User: The target is a GntR family transcriptional regulator from Erysipelotrichaceae.

Target sequence: MKILISNYSSLPIYEQIREQIKEAILKGEIEPGSMLPSIRVLASQCKVGVITVKRAYEELEKEGLIFNRQGKGCFVKEINQEEVIKLYEQQLKEQIKELCRFCKEHAISETRMLALIEECKEEE

Starting minibinder: GEEYDEEEYAPDDWLDSDTPADFAQFLVNELHDARTNDDPALRRFIRRALPRIARRYLRRRAARQ

The two are predicted to dock like this:
């Protein structure tokens, strides 16, 4: 697993670490059930403070992608393809909520919104 | 918590393993985080702690030579 820190990004470093680990887990690049590097090891590898990695791991745990075994370390949750799809569907659901809110704010009807979706599909 | 511990942030044994180049990269990364991190308490902590950590690193490195 390789984490690349960018000092040109506007993202905090913990967020950069979180995103890259999440992507690796969801793409299957990190085997389910495997142990992640310790917080100290990863902090040394990335050349960042220990607190930064701790924050990234806490966020991944809140998202249900890893879990901590006291005295043993942090481990990647076993996530099957159905669970991965559900995670992406939840992200999609949040995007749809934002879209619906925008339409209400600007008096765009649900029928018009659906017609626009069909138009965008035709352009693919 | 909101409180940040300098020893937990950069433990001495962790610092002892750093080459000067590795430590310089650590400083660059943490200065980036002091600008961009969404936790204002952490940003303040980093700004106060980095000079002390740099002095600790240099002192410990000199003692090993």
């Amino acid at each position: 697993m390789k984490i690349l820190i960018s000092n040109y990004s506007s993202l905090p470093i913990y967020e950069q670490i979180r995103e890259q680990i999440k992507e690796a887990i969801l793409k299957g690049e990190i085997e389910p059930g495997s142990m992640l590097p310790s917080i100290r090891v990863l902090a040394s590898q990335c050349k960042v403070g220990v607190i930064t990695v701790k924050r990234a791991y806490e966020e991944l745990e809140k998202e249900g992608l890893i879990f901590n075994r006291q005295g043993k370390g942090c481990f990647v949750k076993e996530i099957n393809q159905e669970e991965v799809i559900k995670l992406y569907e939840q992200q999609l659901k949040e995007q749809i909520k934002e879209l619906c809110r925008f339409c209400k704010e600007h008096a765009i009807s649900e029928t018009r919104m659906l017609a626009l979706i069909e138009e965008c599909k035709e352009e693919e | 918590g909101e409180e940040y511990d300098e020893e937990e942030y950069a433990p001495d044994d962790w610092l002892d393993s750093d080459t000067p180049a590795d430590f310089a990269q650590f400083l660059v990364n943490e200065l980036h985080d002091a600008r961009t991190n969404d936790d204002p308490a952490l940003r303040r902590f980093i700004r106060r702690a980095l000079p002390r950590i740099a002095r600790r690193y240099l002192r410990r490195r000199a003692a090993r030579q």

All structures and binding effects here are computed predictions, not measurements.

The first candidate is R35I, in the binder's second helix. What happens?

Reply: Predicted affinity holds steady. R35 only grazes the target's N7, and isoleucine finds no lasting contact, so little seems at stake. The starting design remains the incumbent.

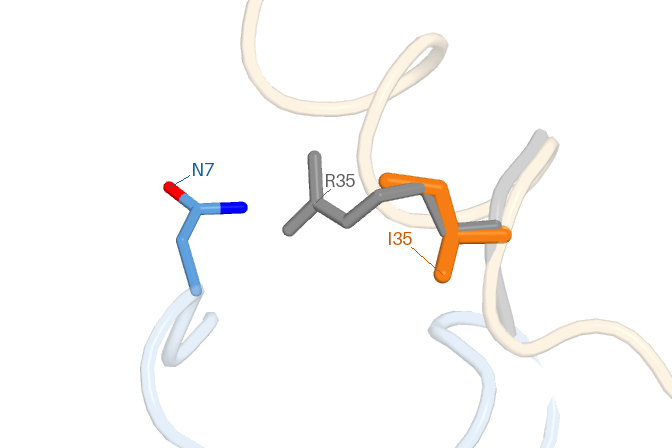
R35I beside target N7, with the old side chain gray, the new one orange and target residues blue. Each close-up shows one of several predicted models, with close polar atoms joined by dashes; the text counts only contacts that most of the models share.

User: What about D38Q, in the loop after that helix?

Reply: Predicted affinity falls. D38 forms a salt bridge with the target's R55, and both hydrogen-bonds to and rests against its Y14. Glutamine is longer and uncharged, so it cannot keep the bridge, which may be why no reliable binding pose emerges.

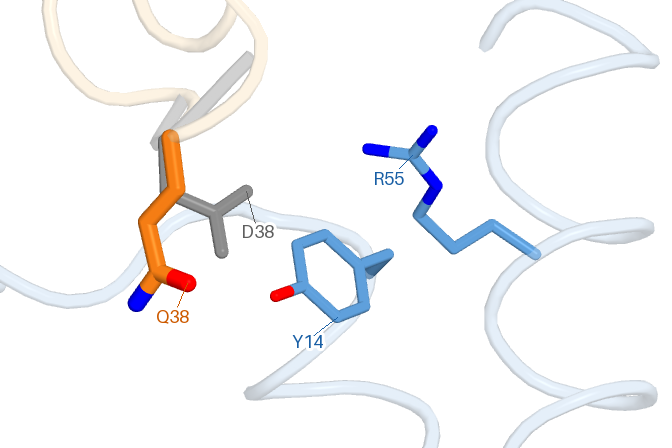
D38Q with target Y14 and R55.

User: And D38L at the same position?

Reply: This is predicted to be very harmful, again leaving the pose uncertain. Leucine offers neither a charge for target R55 nor a hydrogen bond for Y14, which plausibly makes it costlier than the polar glutamine. D38 stays.

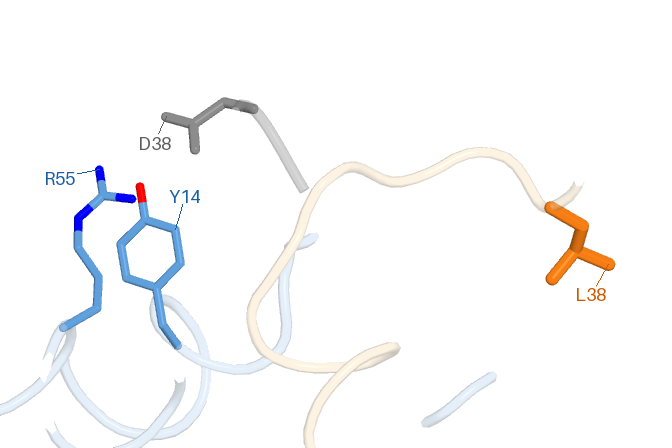
D38L laid onto the earlier pose, with target Y14 and R55.

User: How does P11E fare, in the loop before the first helix?

Reply: It lowers predicted affinity. P11 lies against the target's R40, and although glutamate might seem a natural partner for arginine, the candidate has no dependable pose. Proline's compact, rigid ring may matter more here than charge.

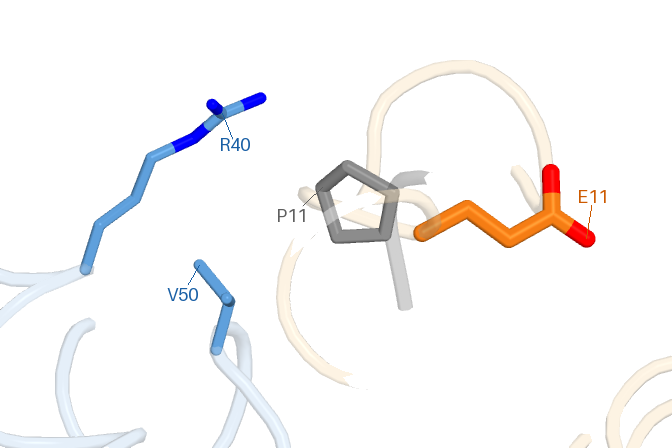
P11E laid onto the earlier pose, with target R40 and V50.

User: What does E30K do in the second helix?

Reply: Predicted affinity drops sharply. E30 contacts the target's V48 and hydrogen-bonds to its G49 backbone, whereas lysine yields no convincing pose. A positive charge may be unwelcome on a target face that already carries K47 and R55.

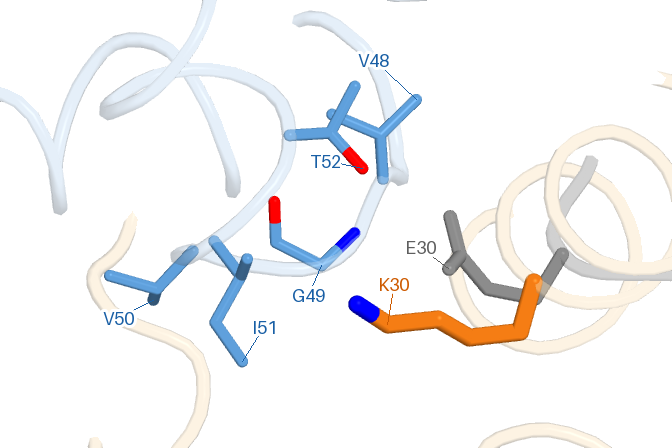
E30K laid onto the earlier pose, with target V48 through T52.

User: And T36I, further along that helix?

Reply: It is predicted to be harmless, with no gain. T36 skims the target's S10, L11 and P12, while isoleucine settles against P12. Elsewhere, binder W14 loses target V48, N29 loses I13, and H32 loses its hydrogen bond to the L11 backbone. These changes may cancel out, and the incumbent stands.

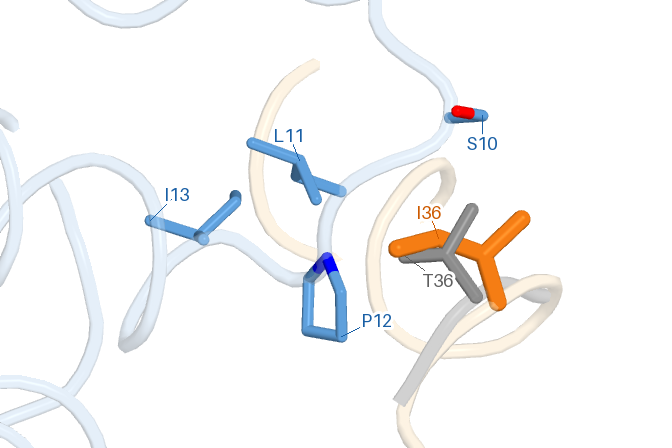
T36I with target S10 through I13.

User: What comes of W14M, in the first helix?

Reply: Predicted affinity rises, making this the new incumbent. Tryptophan covers the target's A43, S44 and V48, while methionine lies against K47 instead. Binder P11 shifts from target R40 to V50, and binder D13 loses its salt bridge to R40. The contacts do not clearly explain the gain, though a slimmer, flexible side chain may seat more easily.

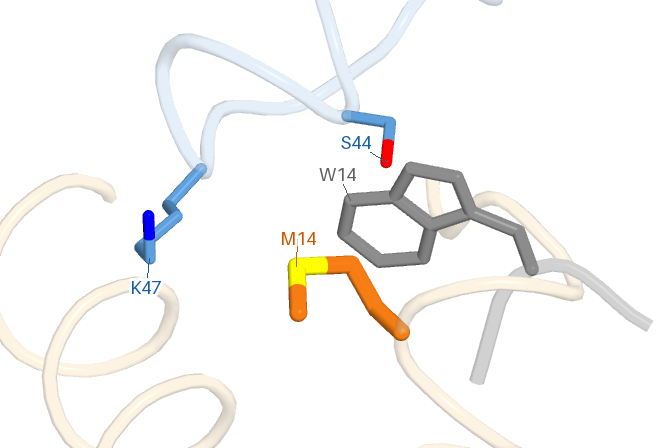
W14M with target S44 and K47, the old binder laid onto the new pose.

User: What if A10V is added in the preceding loop?

Reply: That is predicted to be helpful, and it is carried forward with M14. Both alanine and valine merely brush the target's R40, so the effect looks indirect. New hydrogen bonds join the binder's E8 backbone to target R40, Q25 to N7, and D33 to T52, while binder E30 leaves V48. Branched valine may restrict the loop in a useful way.

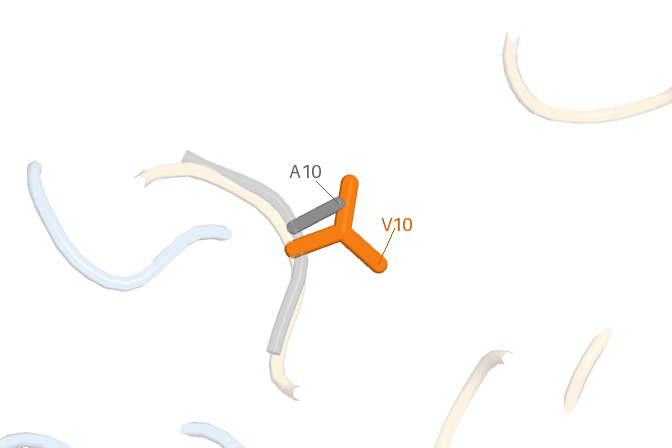
A10V, with no target residue near enough to draw.

User: How about E8N, in the same loop?

Reply: Predicted affinity hardly moves. E8 has a backbone hydrogen bond to the target's R40, whereas asparagine only skirts R40 and V50, and binder E30 regains target V48. That bond appears dispensable, and the incumbent keeps E8.

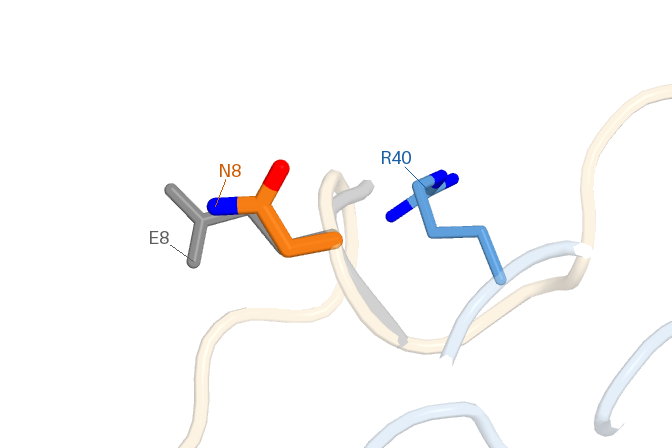
E8N beside target R40.

User: What does P11E do now that V10 and M14 are present?

Reply: Predicted affinity falls steeply, and the pose is unresolved. In this incumbent, P11 nestles against the target's A43, S44 and V50. Glutamate would put a charge on that small, largely nonpolar patch and loosen the loop, either of which could explain the loss.

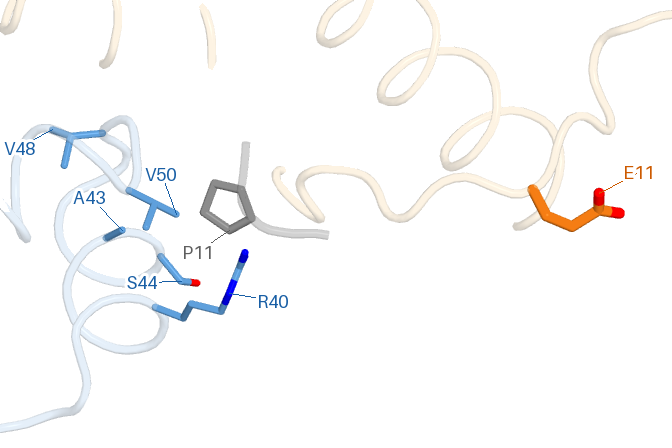
P11E laid onto the earlier pose, with target R40, A43, S44, V48 and V50.

User: And Y9F, also in that loop?

Reply: The predicted effect is neutral. Both rings lie on the target's G49 and I51, and both residues make a backbone-to-backbone hydrogen bond with its V50. The hydroxyl seems to add little, and Y9 stays.

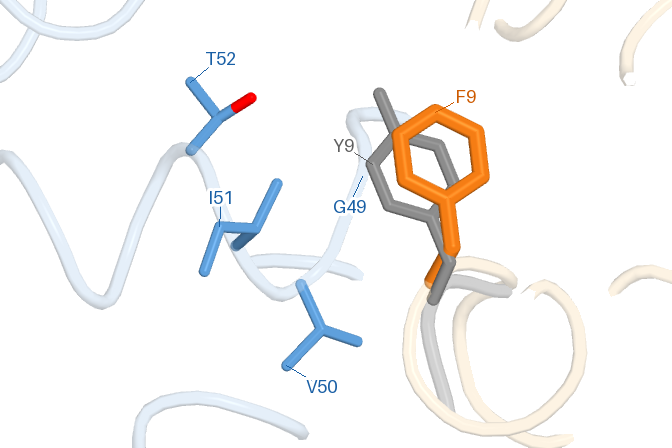
Y9F with target G49 through T52.

User: What about D18Y, in the loop between the first two helices?

Reply: Predicted affinity rises substantially, and this candidate becomes the incumbent. Aspartate has no stable target contact, but tyrosine reaches S44 and K47, and binder M14 gains target A43 and S44. Binder P11 gives up those two residues, and E8 loses its backbone bond to target R40. The broad ring probably adds useful surface against the hydrocarbon stem of K47.

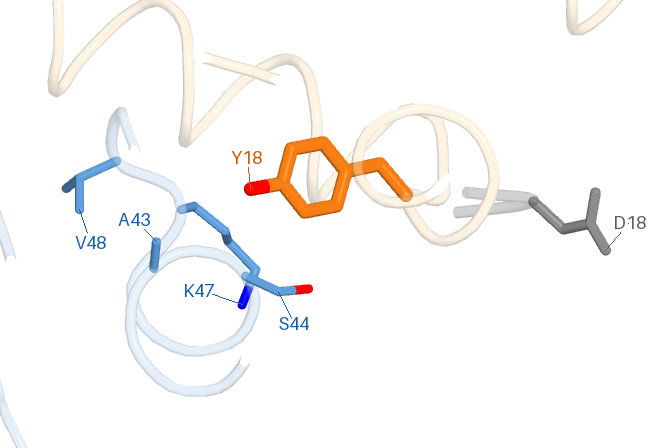
D18Y with target A43, S44, K47 and V48, the old binder laid onto the new pose.

User: How does Y18V compare?

Reply: It is predicted to be strongly harmful. Tyrosine's hold on the target's S44 and K47 gives way to an uncertain pose. Valine is hydrophobic but short, as aspartate is short, suggesting that this position needs reach or a flat ring. Y18 is retained.

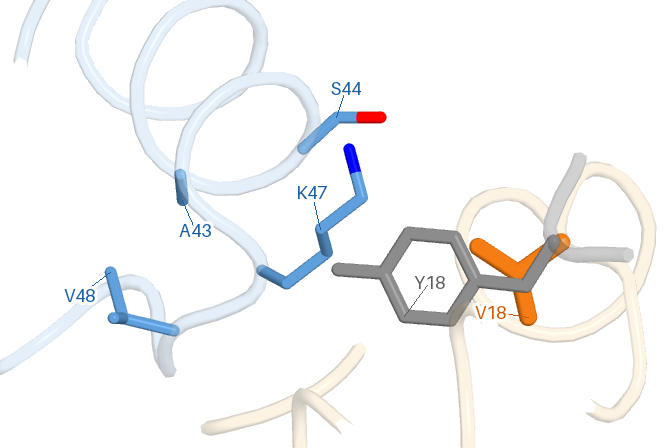
Y18V with target A43, S44, K47 and V48.

User: What happens with E30L?

Reply: Predicted affinity is about level, so the incumbent keeps E30. Leucine loses the hydrogen bond to the target's G49 backbone and makes no steady contact, while binder D33 picks up a hydrogen bond to target T52. Neither glutamate's bond nor its negative charge appears essential.

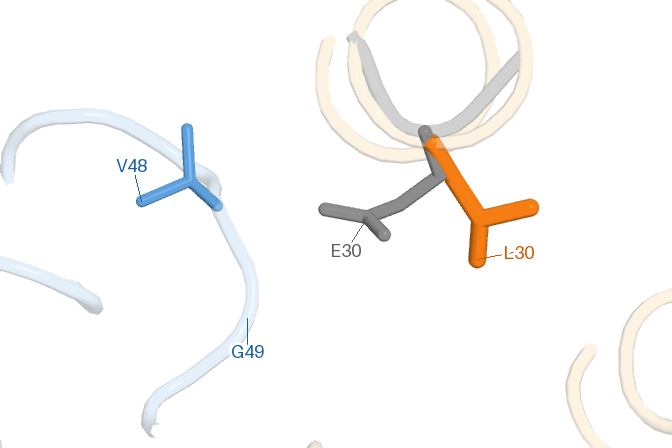
E30L with target V48 and G49.

User: And Y9I?

Reply: It leaves predicted affinity much the same, and the incumbent stands. Isoleucine loses the ring's contacts with target G49 and I51 but keeps the backbone bond to V50. Binder E8 gains a backbone bond with target I51 and M14 reaches V50, while Y18 loses S44 and Q25 loses its bond to N7. Backbone pairing, shared by all three residues tried here, may count for more than the ring.

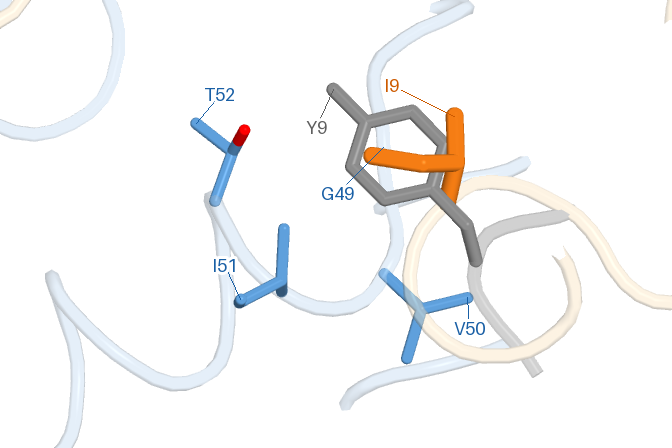
Y9I with target G49 through T52.

User: What does E30K do on the current incumbent?

Reply: Once more, predicted affinity plunges, and no trustworthy pose is found. E30 bonds to the target's G49 backbone, but leucine does without that bond, so the likelier problem is lysine's positive charge. E30 remains.

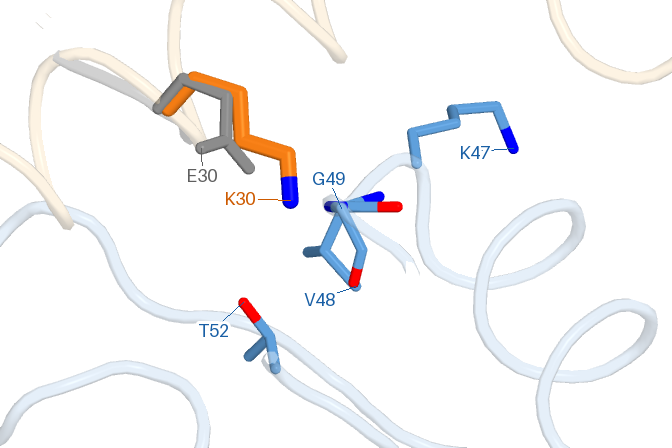
E30K laid onto the earlier pose, with target K47, V48, G49 and T52.

User: How about T19S, in the loop before the second helix?

Reply: This mutation is predicted to be harmless but no help. Neither threonine nor serine keeps contact with the target, so removing a methyl group seems to matter little. The incumbent is unchanged.

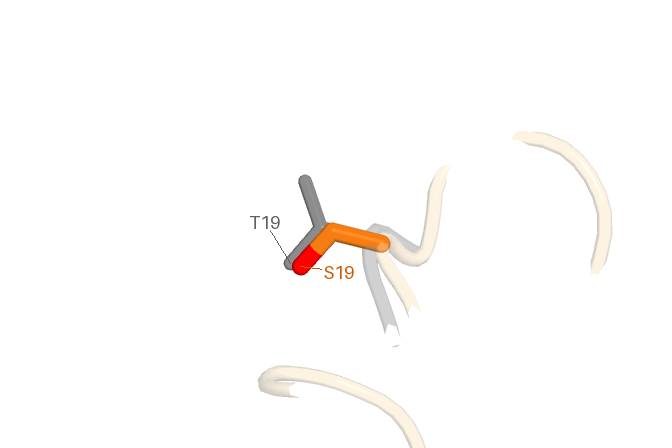
T19S, with no target residue near enough to draw.

User: Which design comes out best, and what does this target want?

Reply: The best carries A10V, W14M and D18Y, with a confidently modelled interface and much higher predicted affinity than the start.

Final sequence: GEEYDEEEYVPDDMLDSYTPADFAQFLVNELHDARTNDDPALRRFIRRALPRIARRYLRRRAARQ

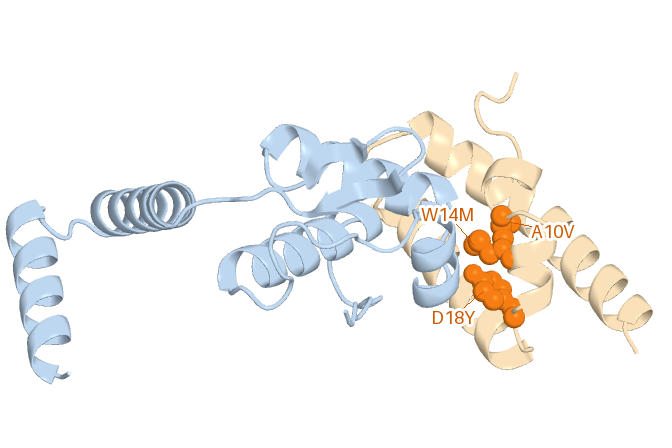
The final complex, with the target pale blue, the binder pale orange and the mutated side chains as orange spheres.

The predictions favor covering the target's A43, S44 and K47 with a flexible, nonpolar methionine at binder position 14 and a large aromatic tyrosine at 18. They favor valine at 10 and proline at 11, in a loop whose residue 9 pairs with the target's V50 backbone and tolerates several hydrophobic side chains. At 38 they favor aspartate, facing target Y14 and R55.

The binder's second helix supplies much of the remaining modelled interface, through positions not mutated here. Acidic D22 pairs with target K47, aromatic F26 covers K47 and V48, and polar Q25, N29, H32 and D33 hydrogen-bond to N7 or the target's backbone.

Binder positions 8, 19, 35 and 36 accept the substitutions tried, without predicted gain. The choices the predictions disfavor are lysine at 30, glutamate at 11, short side chains at 18, and uncharged replacements for D38.